Biochemist: The target is an ArsR/SmtB family metalloregulatory transcription factor from Tissierellales: MIEKDNIKTFKALSDNNRIKILYLLKEEKSTFKNIESNLELTQPTISHHIKILKEAGLIVEEKQGKYKCYSINKLQVELVGEYIQSLSK

The starting nanobody, numbered sequentially along its chain: QVQLVESGGGSVQAGGSLRLSCAASGVTGEIKAMGWFRQAPGKQREFVAAITMSSGSTYYADSVKGRFTITRDNAKNTMYLQMDSLKPEDTAVYYCNALIQLDDSTYGQYWGQGTQVTVSS

Folding the sequences together gives this model.
């Protein structure tokens, strides 16, 4: 990861609701409606959080029929984790 | 359209070696990194190893450090996993994964179909 991309990713992680979204997606992909049902936020606010996570490469969007589904970008998460751990070596 | 094709899986006795490869085709963006995940029956898919395509930095799960080596060939958009000192616990389907930057604000995650690795005692 280049240094600039890492900063964007850390900013994306610095929000309680975005962390909740990531935990909802941890085990399986999920629709916007399922994400919405687990957060007490307006739809525009949830869309804003999803956009931030997508632009940081932490989640990916894919079409499933008429609906959009979101999932963790697992390799991106592993690389961010390894970057942080490298600071203690 | 991006396709990841794994090869090199098979059956070996404990202590043996296998070499996996994953070739990416149809890439229109920049591959940032490639990696291996594996899934044993009844378990969740777990991280094994990754390599960044620009710097060649490598990352390994603790369970495979010292036994597995990931390498890349950027000219072929291909990565390899050399698996030495294999254990029955390494038995799983191994999946290739690619992190691709499609544009300044869009990333994709792509998976291969998987290749079976079986290690008998």
């Amino acid at each position: 990861m280049i240094e600039k991309d890492n900063i964007k990713t850390f900013k994306a992680l610095s929000d309680n609701n975005r962390i909740k979204i990531l935990y909802l997606l941890k085990e399986e992909k999920s629709t916007f409606k399922n994400i919405e049902s687990n957060l007490e936020l307006t739809q525009p606010t949830i869309s804003h959080h999803i956009k931030i996570l997508k632009e940081a490469g932490l989640i990916v969007e894919e079409k499933q029929g008429k609906y959009k589904c979101y999932s963790i970008n697992k390799l991106q998460v592993e690389l961010v984790g390894e970057y942080i751990q490298s600071l203690s070596k | 359209q991006v396709q990841l094709v794994e090869s090199g899986g098979g059956s070996v006795q404990a202590g043996g070696s296998l070499r996996l490869s994953c070739a990416a085709s149809g890439v229109t963006g920049e591959i940032k990194a490639m990696g291996w995940f594996r899934q044993a029956p009844g378990k969740q898919r777990e991280f094994v190893a990754a390599i960044t395509m620009s710097s060649g930095s490598t990352y390994y799960a603790d369970s495979v450090k010292g036994r597995f080596t990931i390498t890349r060939d950027n000219a072929k958009n291909t990565m390899y996993l050399q698996m030495d000192s294999l254990k029955p616990e390494d038995t799983a389907v191994y999946y290739c994964n690619a992190l691709i930057q499609l544009d300044d604000s869009t990333y994709g995650q792509y998976w291969g179909q998987g290749t079976q690795v079986t290690v008998s005692s």

Where does it sit?

Structural biologist: Every structure and outcome here is computed, and none is measured. The binder's A33, Y59, L99 and framework F37, F47 and W111 cover a target helix running from K74 to E82. In CDR3, S105 meets the target's E55 and Y107 its G57, while Q109 lies against V60 and N73 and hydrogen-bonds to the backbone of I72 and K74.

Biochemist: What does T52V/Y107V do?

Structural biologist: That mutant is predicted to bind worse. In CDR2, position 52 loses its faint contact with the target's L79, and V107 leaves G57 and only grazes V60. Valine may be too short to replace the ring.

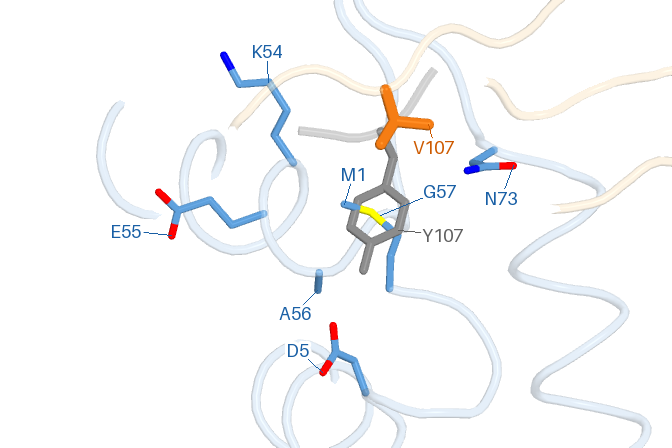
Y107V near the target's E55, A56 and G57, with the old side chain gray, the new one orange and target residues blue. Here and below, any dashes link polar atoms that lie close in one sampled model; the text counts only contacts that most of the models share.

Biochemist: And Y59R/Y107E?

Structural biologist: It is far less likely to bind, by the model, with no reliable pose. The swaps replace CDR2's tyrosine on the target's L79 and E82 and CDR3's on G57. Charged side chains may suit neither patch.

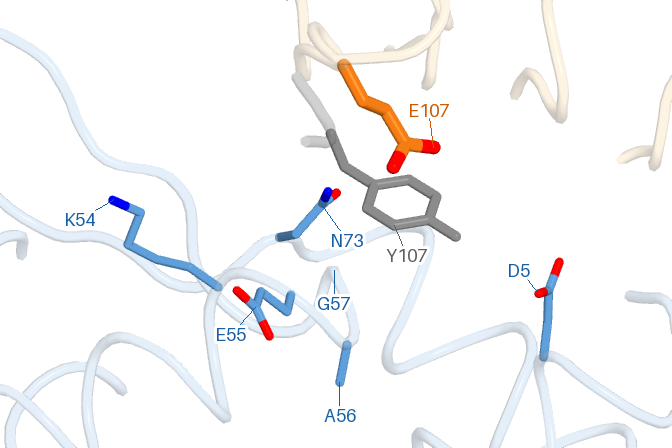
Y107E laid onto the baseline pose, near the target's E55 and G57.

Biochemist: What about S105Y/Y107I?

Structural biologist: I'd expect a weaker binder. The model can't place it confidently, so I can't say what replaces the contacts with the target's E55 and G57.

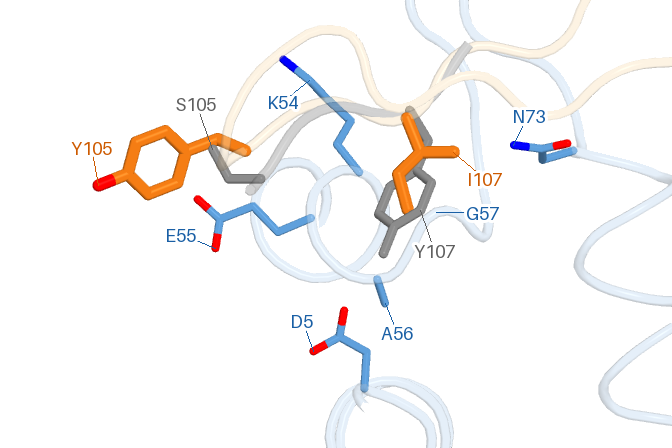
S105Y/Y107I near the target's K54, E55 and G57.

Biochemist: How does I31L/T106Q fare?

Structural biologist: The modelled interaction gets stronger, and this becomes the baseline. Position 31 in CDR1 has no steady contact either way, while CDR3's Q106 newly brushes the target's K54. The binder's A33 leaves L75, but its K32 gains a salt bridge to D5, so the benefit may be indirect.

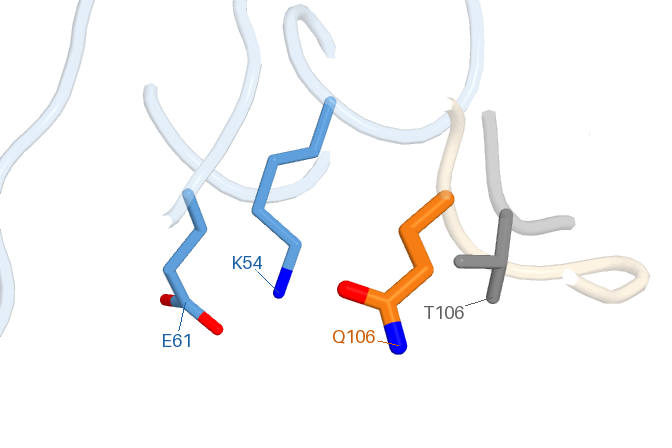
T106Q near the target's K54 and E61.

Biochemist: Then L99E/Y107T?

Structural biologist: It is predicted to bind more weakly. CDR3's position 99 trades packing on the target's L75 and Q76 for a hydrogen bond to N73. Y107 rests on A56 and G57 in the baseline, whereas threonine only skims G57, V60 and N73. A33 regains L75, but K32's salt bridge goes. The new hydrogen bond seems insufficient compensation.

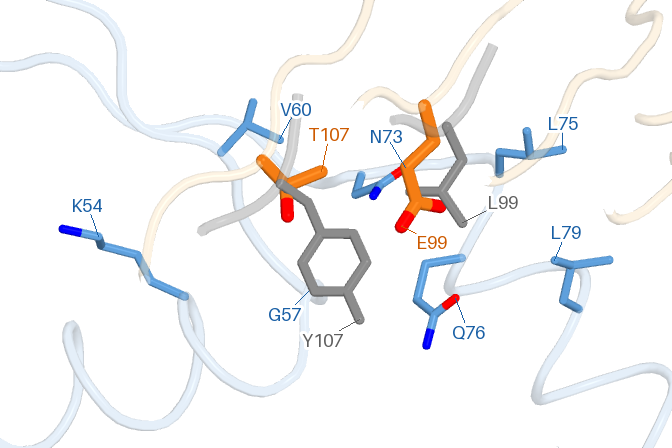
L99E/Y107T near the target's G57, N73, L75 and Q76.

Biochemist: And T52S/Y107W?

Structural biologist: This one is predicted to bind much worse. S52 just reaches the target's M1, and W107 keeps G57, drops A56 and hydrogen-bonds to the E55 backbone. The binder's F47 also gains E82. These contacts don't explain so large a fall.

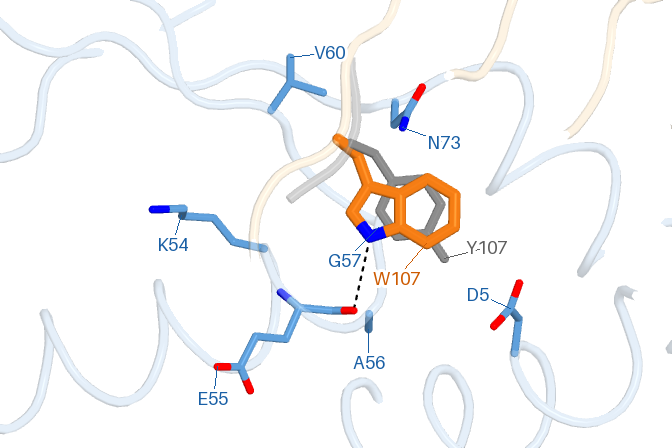
Y107W near the target's E55, A56 and G57.

Biochemist: What happens with M53V/S55D?

Structural biologist: It is expected to be a stronger binder, so both swaps join the baseline. Neither CDR2 position holds a steady target contact before or after, which leaves the gain unexplained.

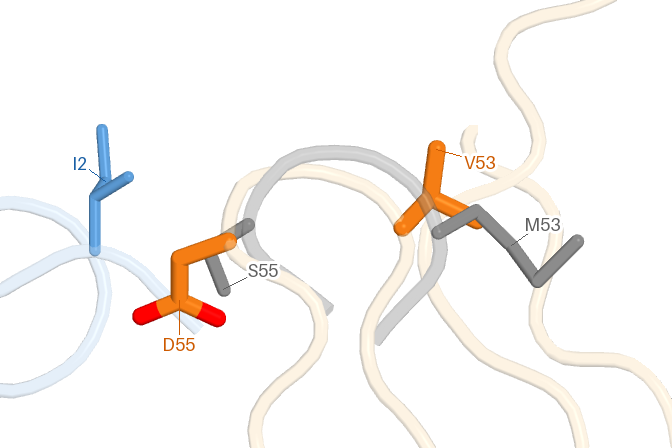
M53V/S55D with the target's I2.

Biochemist: How about N97W/S105D?

Structural biologist: The modelled interaction gets far weaker, and no pose is trustworthy. In the baseline's CDR3, N97 lies against the target's L75 and S105 grazes K54 and E55. Tryptophan may crowd the former spot, and aspartate may be repelled by E55.

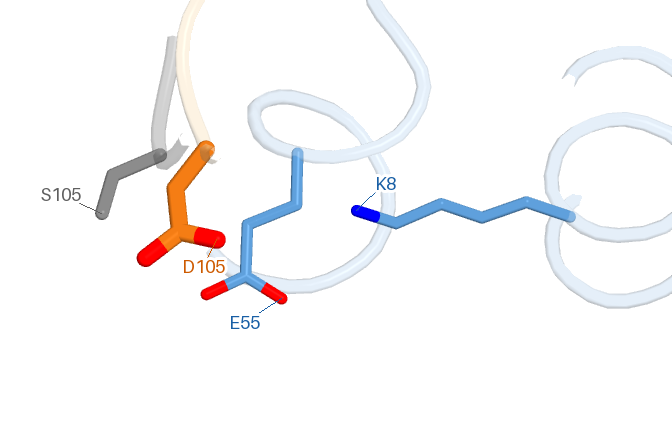
S105D laid onto the baseline pose, near the target's K8 and E55.

Biochemist: And T52I/Y107V?

Structural biologist: By the model, it is much less likely to bind, and its placement is uncertain. T52 lightly touches the target's L79 in the baseline, and Y107 covers A56 and G57. Every mutant lacking that tyrosine has lost ground, suggesting its flat ring suits the exposed backbone at glycine, though it never changes alone.

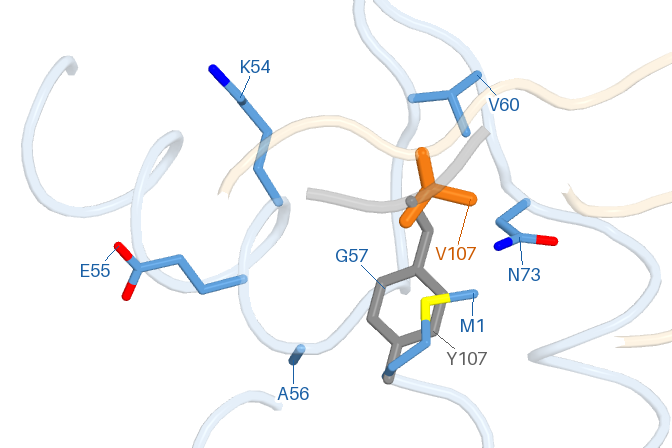
Y107V near the target's A56, G57 and V60.

Biochemist: What does G108Y/Q109D do in CDR3?

Structural biologist: It is predicted to bind far more weakly. Y108 presses on the target's V60, which glycine only brushed, but D109 keeps just N73, losing V60 and glutamine's backbone hydrogen bonds. The binder's L99 leaves L75, while F47 gains E82. Bulk at 108 may dislodge the loop, and aspartate cannot donate hydrogen bonds as an amide does.

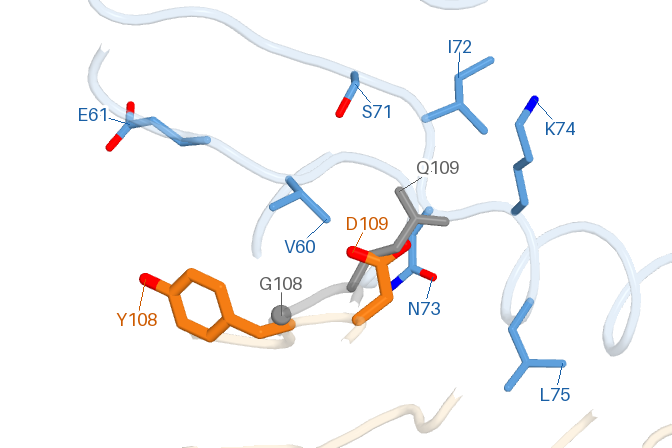
G108Y/Q109D near the target's V60, I72, N73 and K74.

Biochemist: And K32A/Y59I?

Structural biologist: The prediction is a weaker binder. Alanine in CDR1 removes the salt bridge to the target's D5, and the binder's L99 slips off L75. I59 retains L79 and E82 and adds E78, so I suspect the lost charge pair, though nothing isolates it.

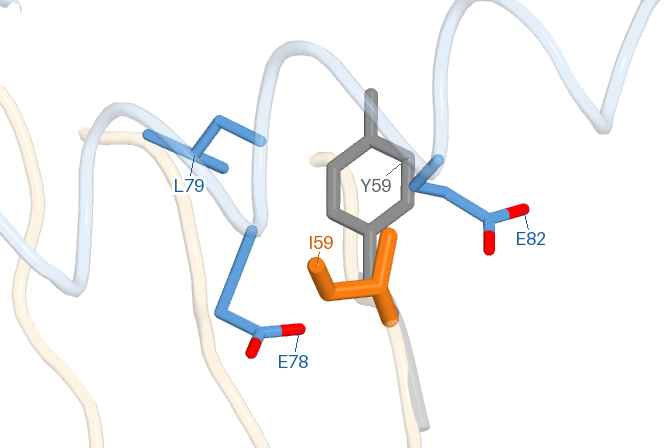
Y59I beside the target's E78, L79 and E82.

Biochemist: What about N97D/S105K?

Structural biologist: The modelled interaction weakens sharply, yet the contacts change little. D97 still sits on the target's L75, K105 still skims K54 and E55, and the binder's Q109 loses V60. Burying a charge against leucine could be costly.

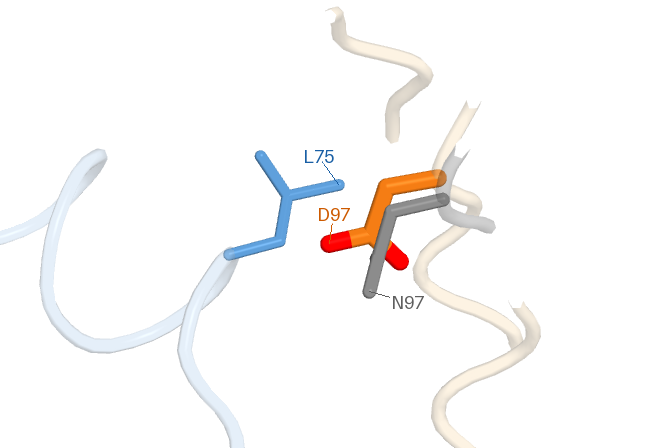
N97D beside the target's L75.

Biochemist: How does L99S/Q109N fare?

Structural biologist: It is predicted to bind more tightly and becomes the baseline. S99 gives up packing on the target's L75 and Q76 and hydrogen-bonds to N73. N109 keeps V60 and N73, exchanging the backbone hydrogen bonds for one to N73. The binder's A33 and T52 now pack on L75 and L79. Shorter polar side chains may let the helix settle closer, but I can't credit either swap alone.

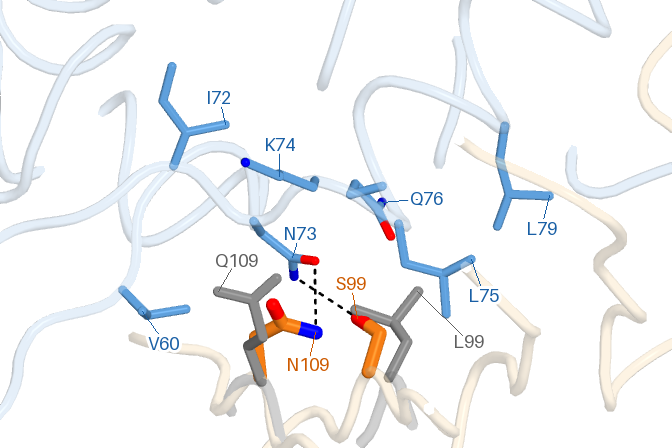
L99S/Q109N around the target's V60, N73 and L75.

Biochemist: And S99K/G108K?

Structural biologist: It is expected to be a far weaker binder, with no dependable pose. Long, charged lysines probably fit poorly where serine bonds to the target's N73 and glycine skims V60 and N73.

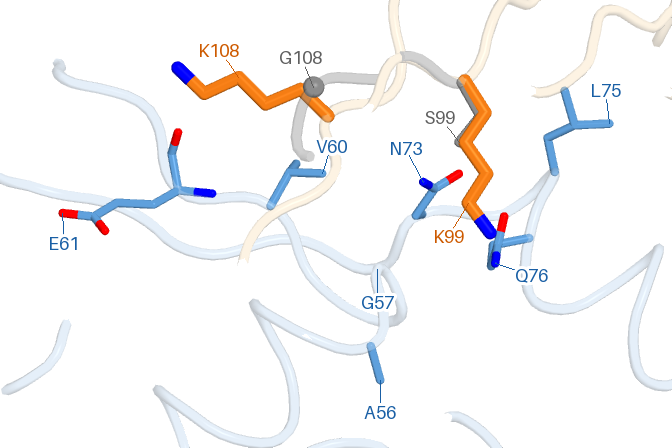
S99K/G108K laid onto the baseline pose, near the target's V60, N73 and L75.

Biochemist: Then D104G/G108S?

Structural biologist: The model has it binding much worse. CDR3's position 104 loses light contacts with the target's K8 and E55, and S108 brushes V60 but no longer N73. These losses look small, so loop shape may matter: tyrosine, lysine and serine at 108 all accompany large declines.

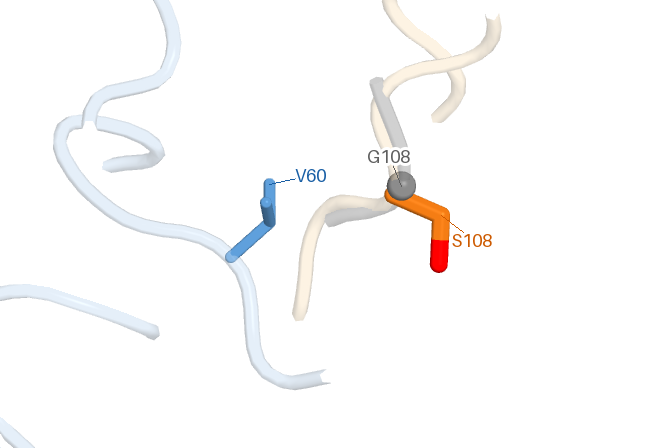
G108S beside the target's V60.

Biochemist: What about K32Y/S99P?

Structural biologist: Binding is far less likely, by the model, which finds no convincing placement. Tyrosine cannot form the salt bridge to the target's D5, and proline lacks the hydroxyl to bond with N73.

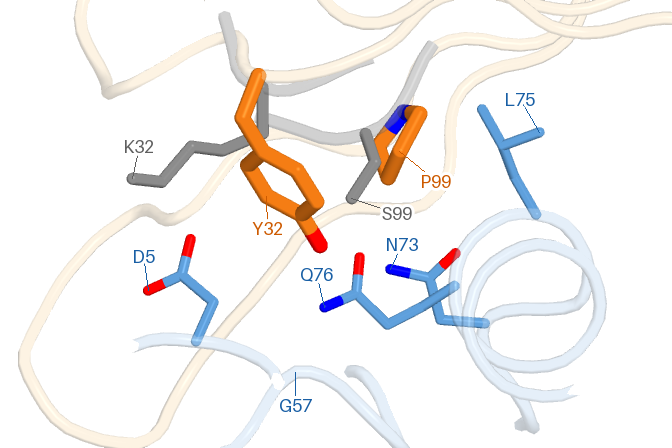
K32Y/S99P laid onto the baseline pose, near the target's D5 and N73.

Biochemist: And S54W/N97W?

Structural biologist: The modelled interaction gets much weaker, and the nanobody docks differently. CDR2's position 54 goes from grazing the target's I2 to lying on E78, L79 and E82, while W97 touches I2 as well as L75. The original arrangement may lack room for these rings.

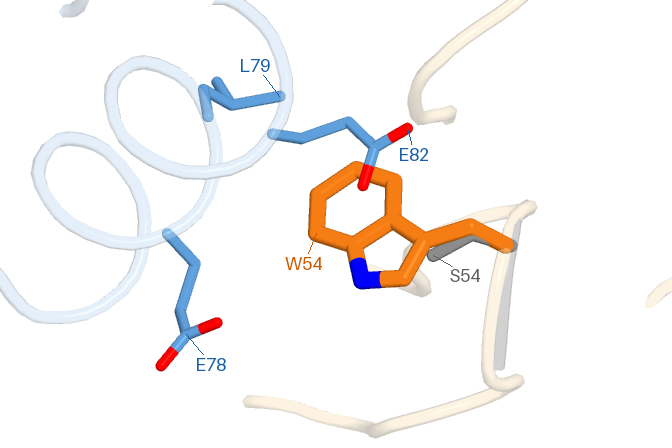
S54W near the target's E78, L79 and E82, with the old binder laid onto the new pose.

Biochemist: What does A50G/S54I do?

Structural biologist: Predicted binding is about the same, so the baseline stays. In CDR2, G50 loses a light touch on the target's L75 but keeps one on L79, and I54 rests on E3 instead of grazing I2. The binder's F47 gains L79 as T52 loses it, so the changes may cancel.

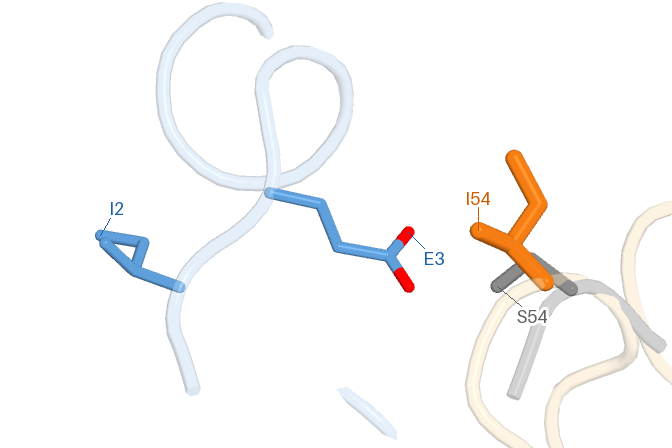
S54I near the target's I2 and E3.

Biochemist: Which design comes out best?

Structural biologist: The one carrying I31L/M53V/S55D/L99S/T106Q/Q109N. It is predicted to bind far better than the start, with a confidently modelled interface.

Its sequence: QVQLVESGGGSVQAGGSLRLSCAASGVTGELKAMGWFRQAPGKQREFVAAITVSDGSTYYADSVKGRFTITRDNAKNTMYLQMDSLKPEDTAVYYCNASIQLDDSQYGNYWGQGTQVTVSS

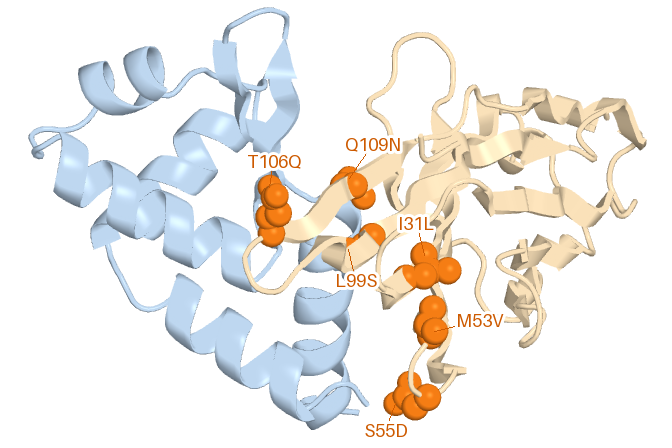
The final complex, target pale blue and binder pale orange, with side chains that differ from the start as orange spheres.

Biochemist: So what does this target want?

Structural biologist: The predictions favor close packing along its K74 to E82 helix. The binder's A33 and neutral N97 meet L75, T52 meets L79, and aromatic F37, F47 and Y59 cover the surrounding face. They also favor short, neutral hydrogen-bonding side chains at 99 and 109 for the target's N73, lysine at 32 for D5, tyrosine at 107 over A56 and G57, and glycine at 108.

They disfavor replacing Y107 or G108, removing the charge at 32, putting bulk or charge at 97 or 105, and putting charge at 99 or 109. The swaps all come in pairs, so each single-position preference is an inference.